Engineer: What is the target?

Analyst: A Streptomyces protein containing a TetR family transcriptional regulator C-terminal domain, possibly represented here by just one domain. The site is a helical face with neighboring loops.

Engineer: The target sequence is: MNAGQIEILEDVERPGIERVRALLARVIEGEFEHREDGHSIGCLTVNTTVELAARDPEAAALLERDLATRLAMLRTAIRSGQQDGDITTRRSADALARYVNAVIGGMRISAQGGADRATLESIAETALDALTVR

The starting minibinder, 93 residues long, is: SLLSPYDATVEFVVDDDAPGDPGVADVFVNMTVPAAIAEGITAEKVRERFGAPAVALKAKDNPDTGTVSMRVLILDVDKKLSPDEIVARVLAN

A model of the two together, with the target as the first chain:
Amino acid sequence: MNAGQIEILEDVERPGIERVRALLARVIEGEFEHREDGHSIGCLTVNTTVELAARDPEAAALLERDLATRLAMLRTAIRSGQQDGDITTRRSADALARYVNAVIGGMRISAQGGADRATLESIAETALDALTVR
Amino acid sequence: SLLSPYDATVEFVVDDDAPGDPGVADVFVNMTVPAAIAEGITAEKVRERFGAPAVALKAKDNPDTGTVSMRVLILDVDKKLSPDEIVARVLAN
């Protein structure tokens, strides 16, 4: 998770659901920013991450710490939204944070498979709908 | 919701769908403190004081009274801590 993603999730003046929306939008922009330069780097980064984690214990530990940080930051945004009534309480904040993280991973893999912006935006809206079900 | 010197309340969050670690819970602390005291309370300092994986802190200035109203969300707080101990740790330098 980069500094821009952390800043989005830490923006406490923004409702929790809107922090998640902004994060998903930033992920989409990231996938298409590289395409304007010739190639998507999202899939390459995912493949490199998996291969590196399998071979290098220090890299695996760093990736585990990055995941833990991402899940904790997502959990603060989601818990805030649950308290304020803009995110569903049908599931724990931990479960919803893990769900959003999985959606982000799937969005990146789909972009590598050639999914266009509209497809990724549809995935993101579906995820946001799931976070707001009553 | 226990009172403290700064009219603080503590809420432990209960989830229906998964047992987390039964020894910890997420906690909301709401309080209104003098502005000088609020300057010493940041999300990073609170995170360090609790050893929490993350803390979110929302603050609203009350200029008419010289106070700041704060909501502090602290992840994975030890359930053995009393509300008074939690508030005291949020306030510690």

How do they meet?

Analyst: Binder strands and loops lie against the target's helical residues from A72 to D84, and reach its loop residues V12, R91 and S92. Every structure and outcome here is computed, not measured.

Engineer: The first round is E11Q+L75K. Binder E11 hydrogen-bonds to target Q83, and loop residue L75 rests against target A72, R75 and T76. Could this weaken the interaction?

Analyst: Yes, it likely weakens it greatly, leaving no reliable modelled pose. Lysine may be repelled by target R75, but the mutations come together, so neither can be singled out.

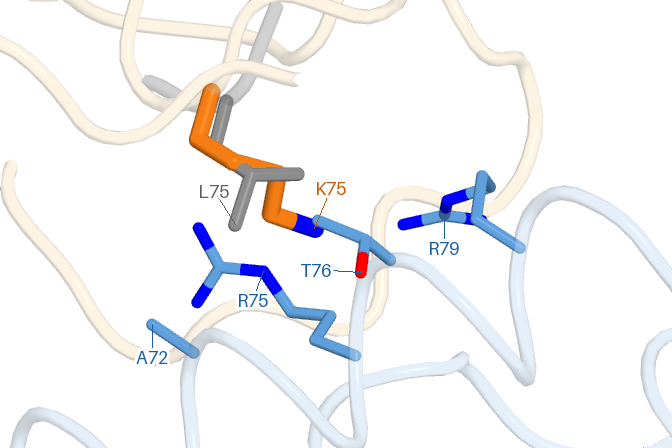
L75K overlaid on the earlier pose near target A72, R75, T76 and R79, with the old side chain gray, the new one orange and target residues blue. The close-ups each come from a single predicted structure, whose polar contacts are dashed; the discussion ignores those that don't recur across predictions.

Engineer: Binder strand residue F28 lies against target R79 and Q83, while L57 grazes target V12. Would you call F28N+L57V a stronger or weaker binder?

Analyst: Much weaker by prediction, with no settled placement. Asparagine may lack the broad surface that phenylalanine offers those long side chains, though L57V could contribute.

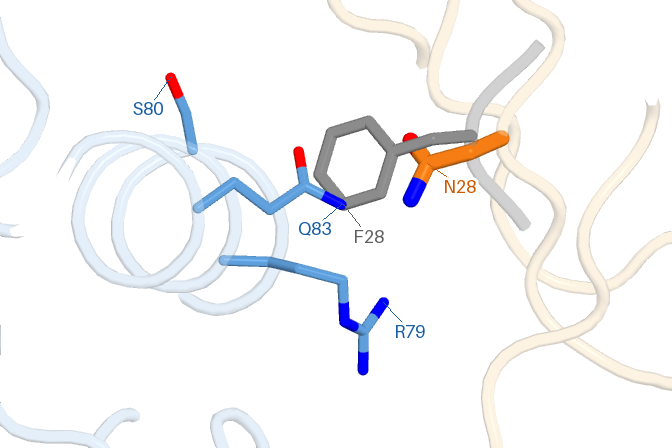
F28N beside target R79, S80 and Q83.

Engineer: L75Y replaces the leucine touching target A72, R75 and T76. Keep or toss, binding-wise?

Analyst: Toss; predicted binding drops sharply and the pose becomes uncertain. A rigid ring with a hydroxyl probably fits this patch less well than compact, nonpolar leucine.

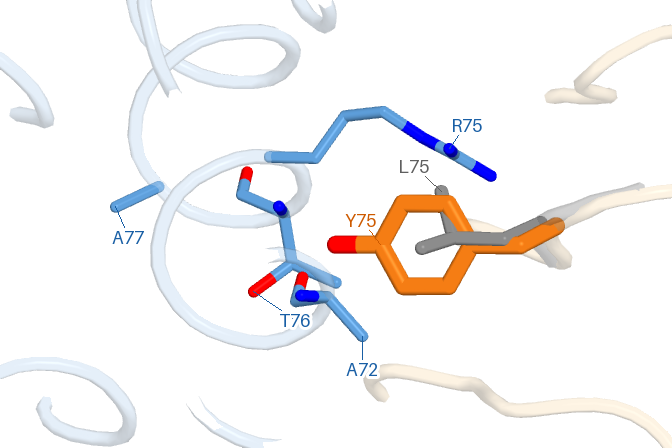
L75Y overlaid on the earlier pose, with target A72, R75, T76 and A77.

Engineer: Binder V13 touches target R79 from a loop, and F28 touches R79 and Q83. Does V13L+F28H enhance binding?

Analyst: No, it heavily reduces predicted binding, and no dependable complex emerges. Larger leucine and more polar histidine could each disturb the fit around target R79.

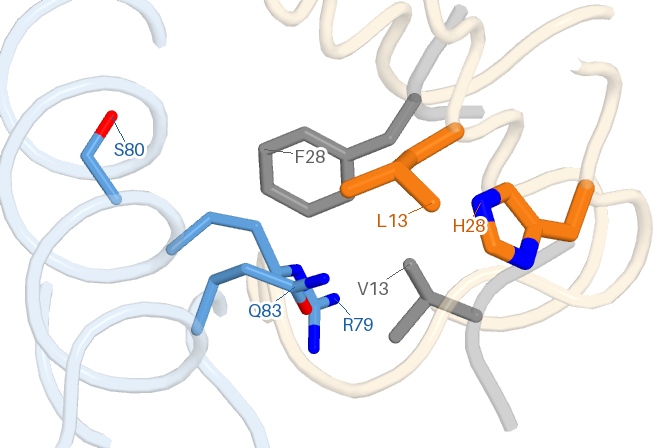
V13L+F28H overlaid on the earlier pose, with target R79, S80 and Q83.

Engineer: Binder R71, on a strand, forms a salt bridge with target D84. With R71K, should we expect improvement?

Analyst: No, expect a steep decline, without a trustworthy pose. Lysine keeps the charge, so arginine's reach and forked hydrogen-bonding tip probably matter.

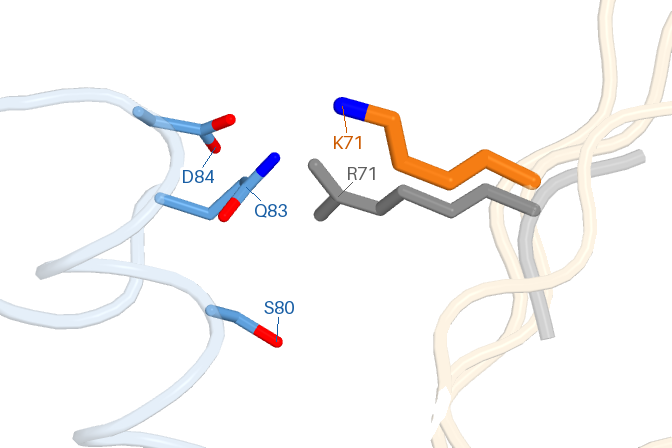
R71K beside target S80, Q83 and D84.

Engineer: Binder strand residue K58 leans on target V12. Could K58L weaken the interaction?

Analyst: Yes, it likely weakens it severely, and the docking is unresolved. Leucine seems a natural partner for valine, but lysine's flexibility, or its charge near target E13, may count for more.

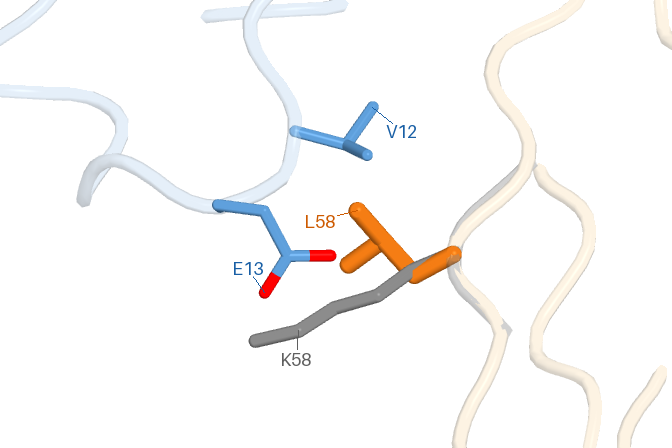
K58L overlaid on the earlier pose, with target V12 and E13.

Engineer: On the binder's strands, A56 brushes target V12 and T76, and L73 sits against T76 and R79. Is A56K+L73M stronger or weaker?

Analyst: Far weaker in the prediction, with no convincing arrangement. Lysine may crowd the interface, or methionine may fit less snugly; this round cannot separate them.

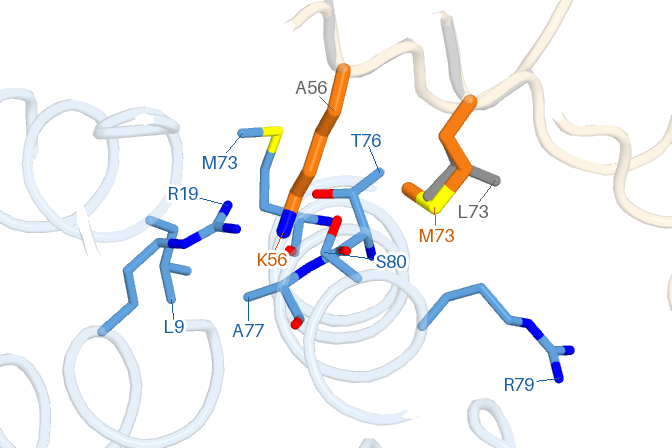
A56K+L73M overlaid on the earlier pose, with target residues including M73, T76, R79 and S80.

Engineer: Binder E11 hydrogen-bonds to target Q83, and helix residue R49 has no lasting target contact. E11Q+R49L: keep or toss?

Analyst: Keep; predicted binding improves, and this becomes the working design. Q11 retains the hydrogen bond to Q83, so that bond apparently needs no charge, while L49 makes no steady contact. The contacts don't explain the gain, and neither mutation can claim it alone. Glutamine's acceptance here does cast suspicion on L75K in the first round.

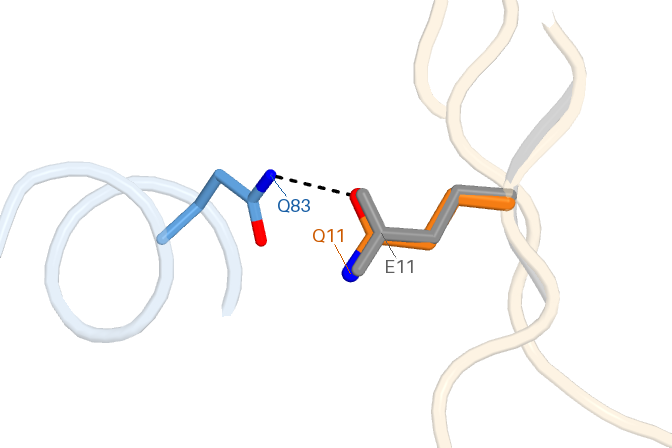
E11Q beside target Q83.

Engineer: On that working design, F28T replaces the ring lying against target R79 and Q83. Does it enhance binding?

Analyst: No, computed binding falls a long way, and the placement is unreliable. This isolates position 28 and fits the asparagine and histidine variants: a large nonpolar face seems necessary.

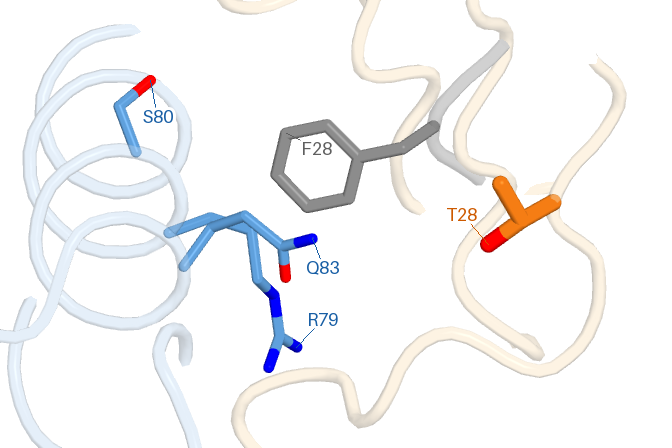
F28T overlaid on the earlier pose, with target R79, S80 and Q83.

Engineer: Binder L75 still meets target A72, R75 and T76. Should we expect L75Y to improve this version?

Analyst: No, expect a large decline, again without a secure pose. The carried mutations evidently don't make room for tyrosine.

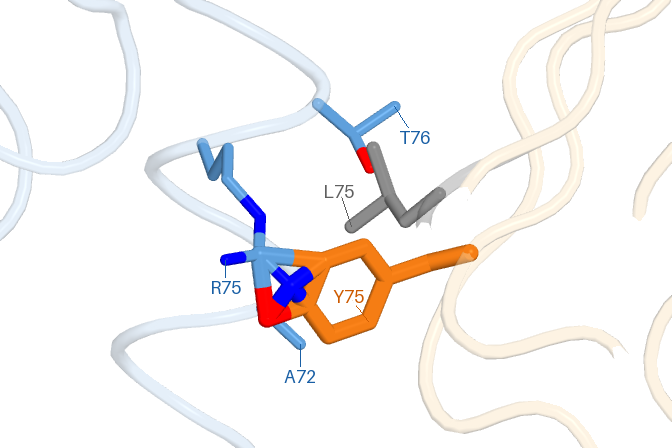
L75Y beside target A72, R75 and T76.

Engineer: Binder L57, on a strand, only skims target V12. Could L57Y weaken the interaction?

Analyst: Yes, it likely weakens it a great deal. Y57 does settle against V12. Binder R47 gains a salt bridge to target E10, and binder P53 and V55 now touch target A72 and T76 respectively. But binder D17 loses its close fit against target S92, A54 leaves A72, and K58 leaves V12. The ring seems to shift the binder, trading established contacts for less useful ones.

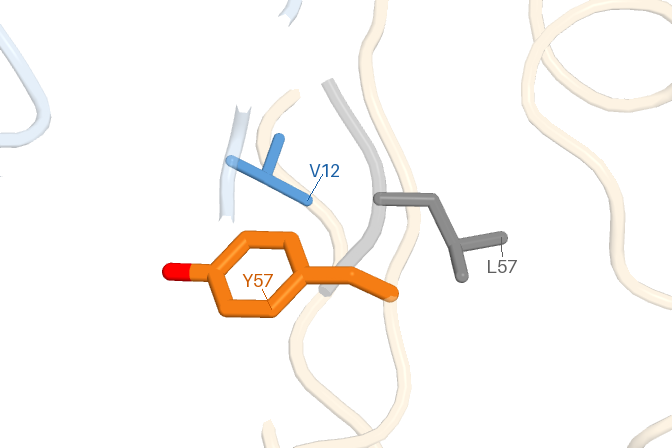
L57Y beside target V12.

Engineer: Binder loop residue D17 touches target R91 and S92 in the starting model, hydrogen-bonding to the serine and its backbone. L75 covers target A72, R75 and T76. Is D17H+L75Q stronger or weaker?

Analyst: Predicted to be much weaker, with no clear binding position. Histidine may spoil the hydrogen bonding, and glutamine puts a polar group on leucine's patch. Either could be responsible.

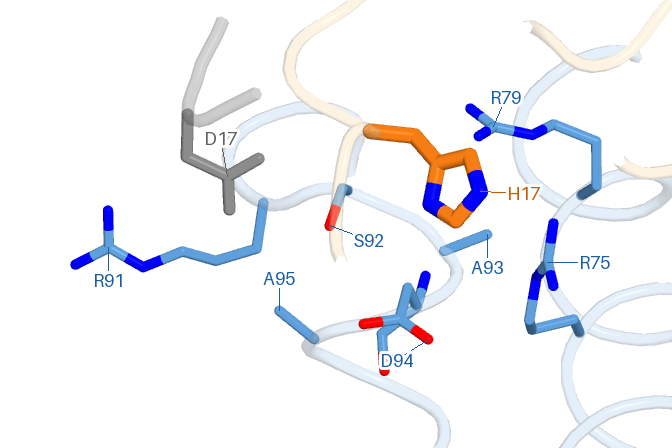
D17H overlaid on the earlier pose, with target residues including R79, R91, S92 and D94.

Engineer: Binder Q11 hydrogen-bonds to target Q83, and L73 contacts T76 and R79. Q11L+L73D: keep or toss?

Analyst: Toss; modelled binding worsens drastically and the pose is in doubt. Leucine's side chain cannot hydrogen-bond, and aspartate gives up nonpolar contact, even with an arginine nearby. Their shares of the loss are unknown.

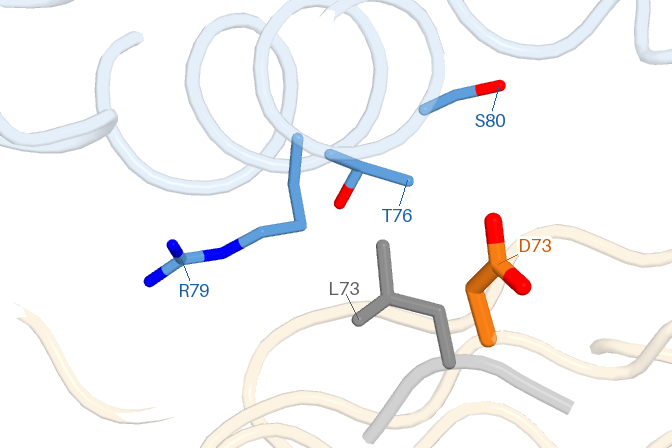
L73D beside target T76, R79 and S80.

Engineer: Binder strand residue A54 touches target A72, and loop residue D76 forms a salt bridge with target R75. Does A54M+D76H enhance binding?

Analyst: No, it greatly reduces predicted binding, leaving no credible complex. Methionine may be too large, and histidine removes the negative charge facing R75; one or both could matter.

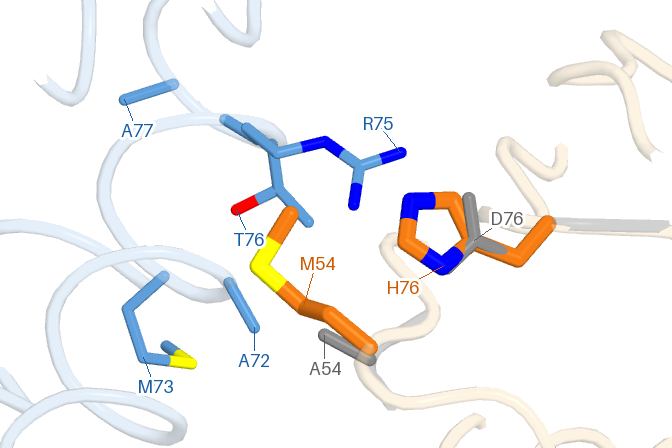
A54M+D76H overlaid on the earlier pose, with target A72, M73, R75, T76 and A77.

Engineer: Take L73M alone, replacing the leucine against target T76 and R79. Should we expect improvement?

Analyst: No, expect a major decline, with the placement uncertain. Methionine is also nonpolar, so leucine's branched shape seems important. That fits both earlier pairs that changed this position.

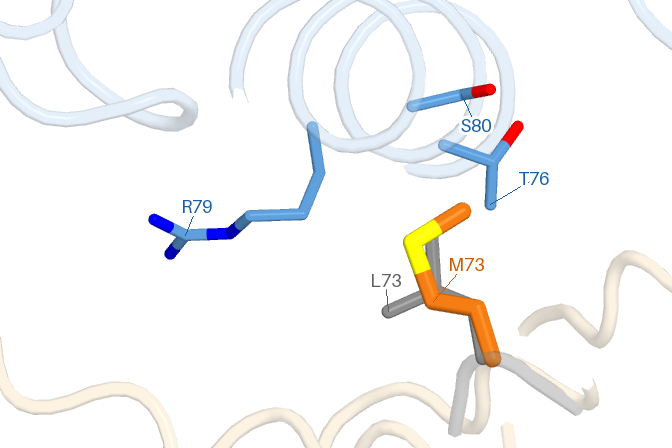
L73M beside target T76, R79 and S80.

Engineer: Binder P5, in the first helix, has no persistent target contact. Could P5R weaken the interaction?

Analyst: Unlikely; the prediction is stronger binding, so P5R joins the working design. R5 has no steady contact either. An effect on the binder's helix or overall charge is possible, but the interface offers no explanation.

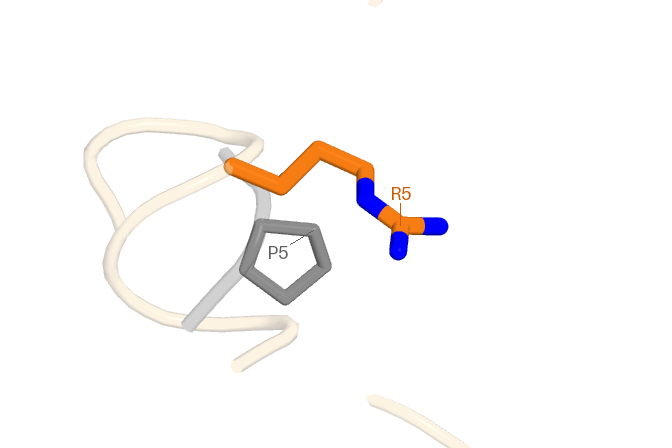
P5R, with no target residue close enough to draw.

Engineer: Binder loop residue V24 has no regular contact with the target. Is V24T stronger or weaker?

Analyst: Neither; predicted binding is comparable, and the working design keeps valine. Threonine is similar in shape and makes no steady contact, which probably explains the tolerance.

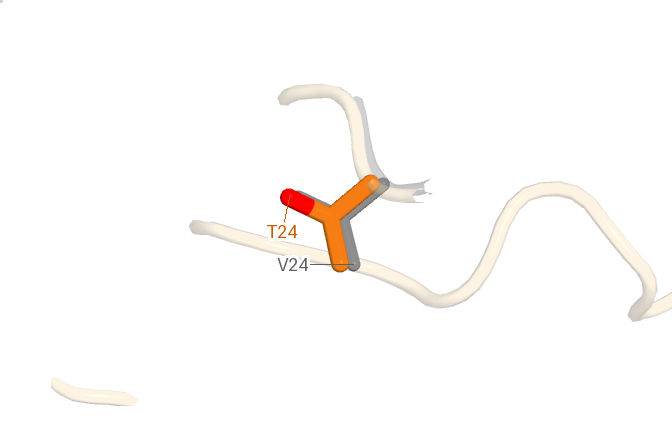
V24T, with no target residue close enough to draw.

Engineer: Which design is best overall?

Analyst: The one carrying P5R+E11Q+R49L, predicted to bind far better than the start, with a confidently modelled interface: SLLSRYDATVQFVVDDDAPGDPGVADVFVNMTVPAAIAEGITAEKVRELFGAPAVALKAKDNPDTGTVSMRVLILDVDKKLSPDEIVARVLAN

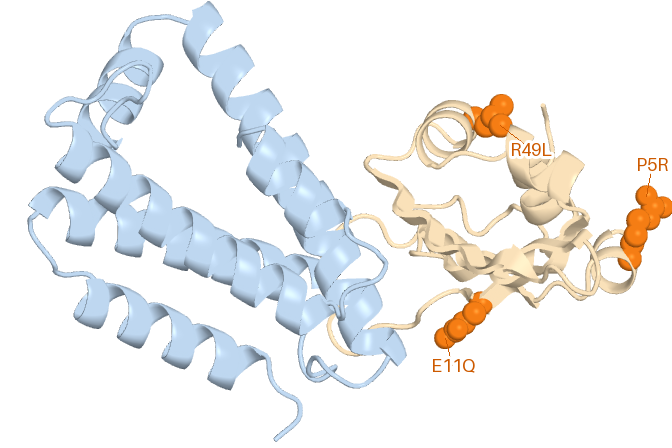
The whole final complex, with the target pale blue, the binder pale orange and side chains that differ from the start as orange spheres.

Engineer: What does this target want from a binder?

Analyst: The predictions favor nonpolar side chains of the proper shape along the target's helix: binder F28 against R79 and Q83, L73 against T76 and R79, and L75 against A72, R75 and T76. Small binder residues V13 and A54 meet R79 and A72, though neither is tested alone.

Around these, the favored design has complementary charges. Binder D15 pairs with target R79, D26 with R75 and R79, D76 with R75, and R71 with D84, where lysine is a poor substitute. Binder Q11 hydrogen-bonds to target Q83, D17 to the backbone of S92, and K58 rests against V12.

The predictions argue against shrinking the ring at binder position 28, reshaping the leucines at 73 and 75, replacing K58 with leucine, or putting tyrosine at 57. They favor preserving the contact pattern, since even conservative swaps can be costly and the gains come with no new target contacts.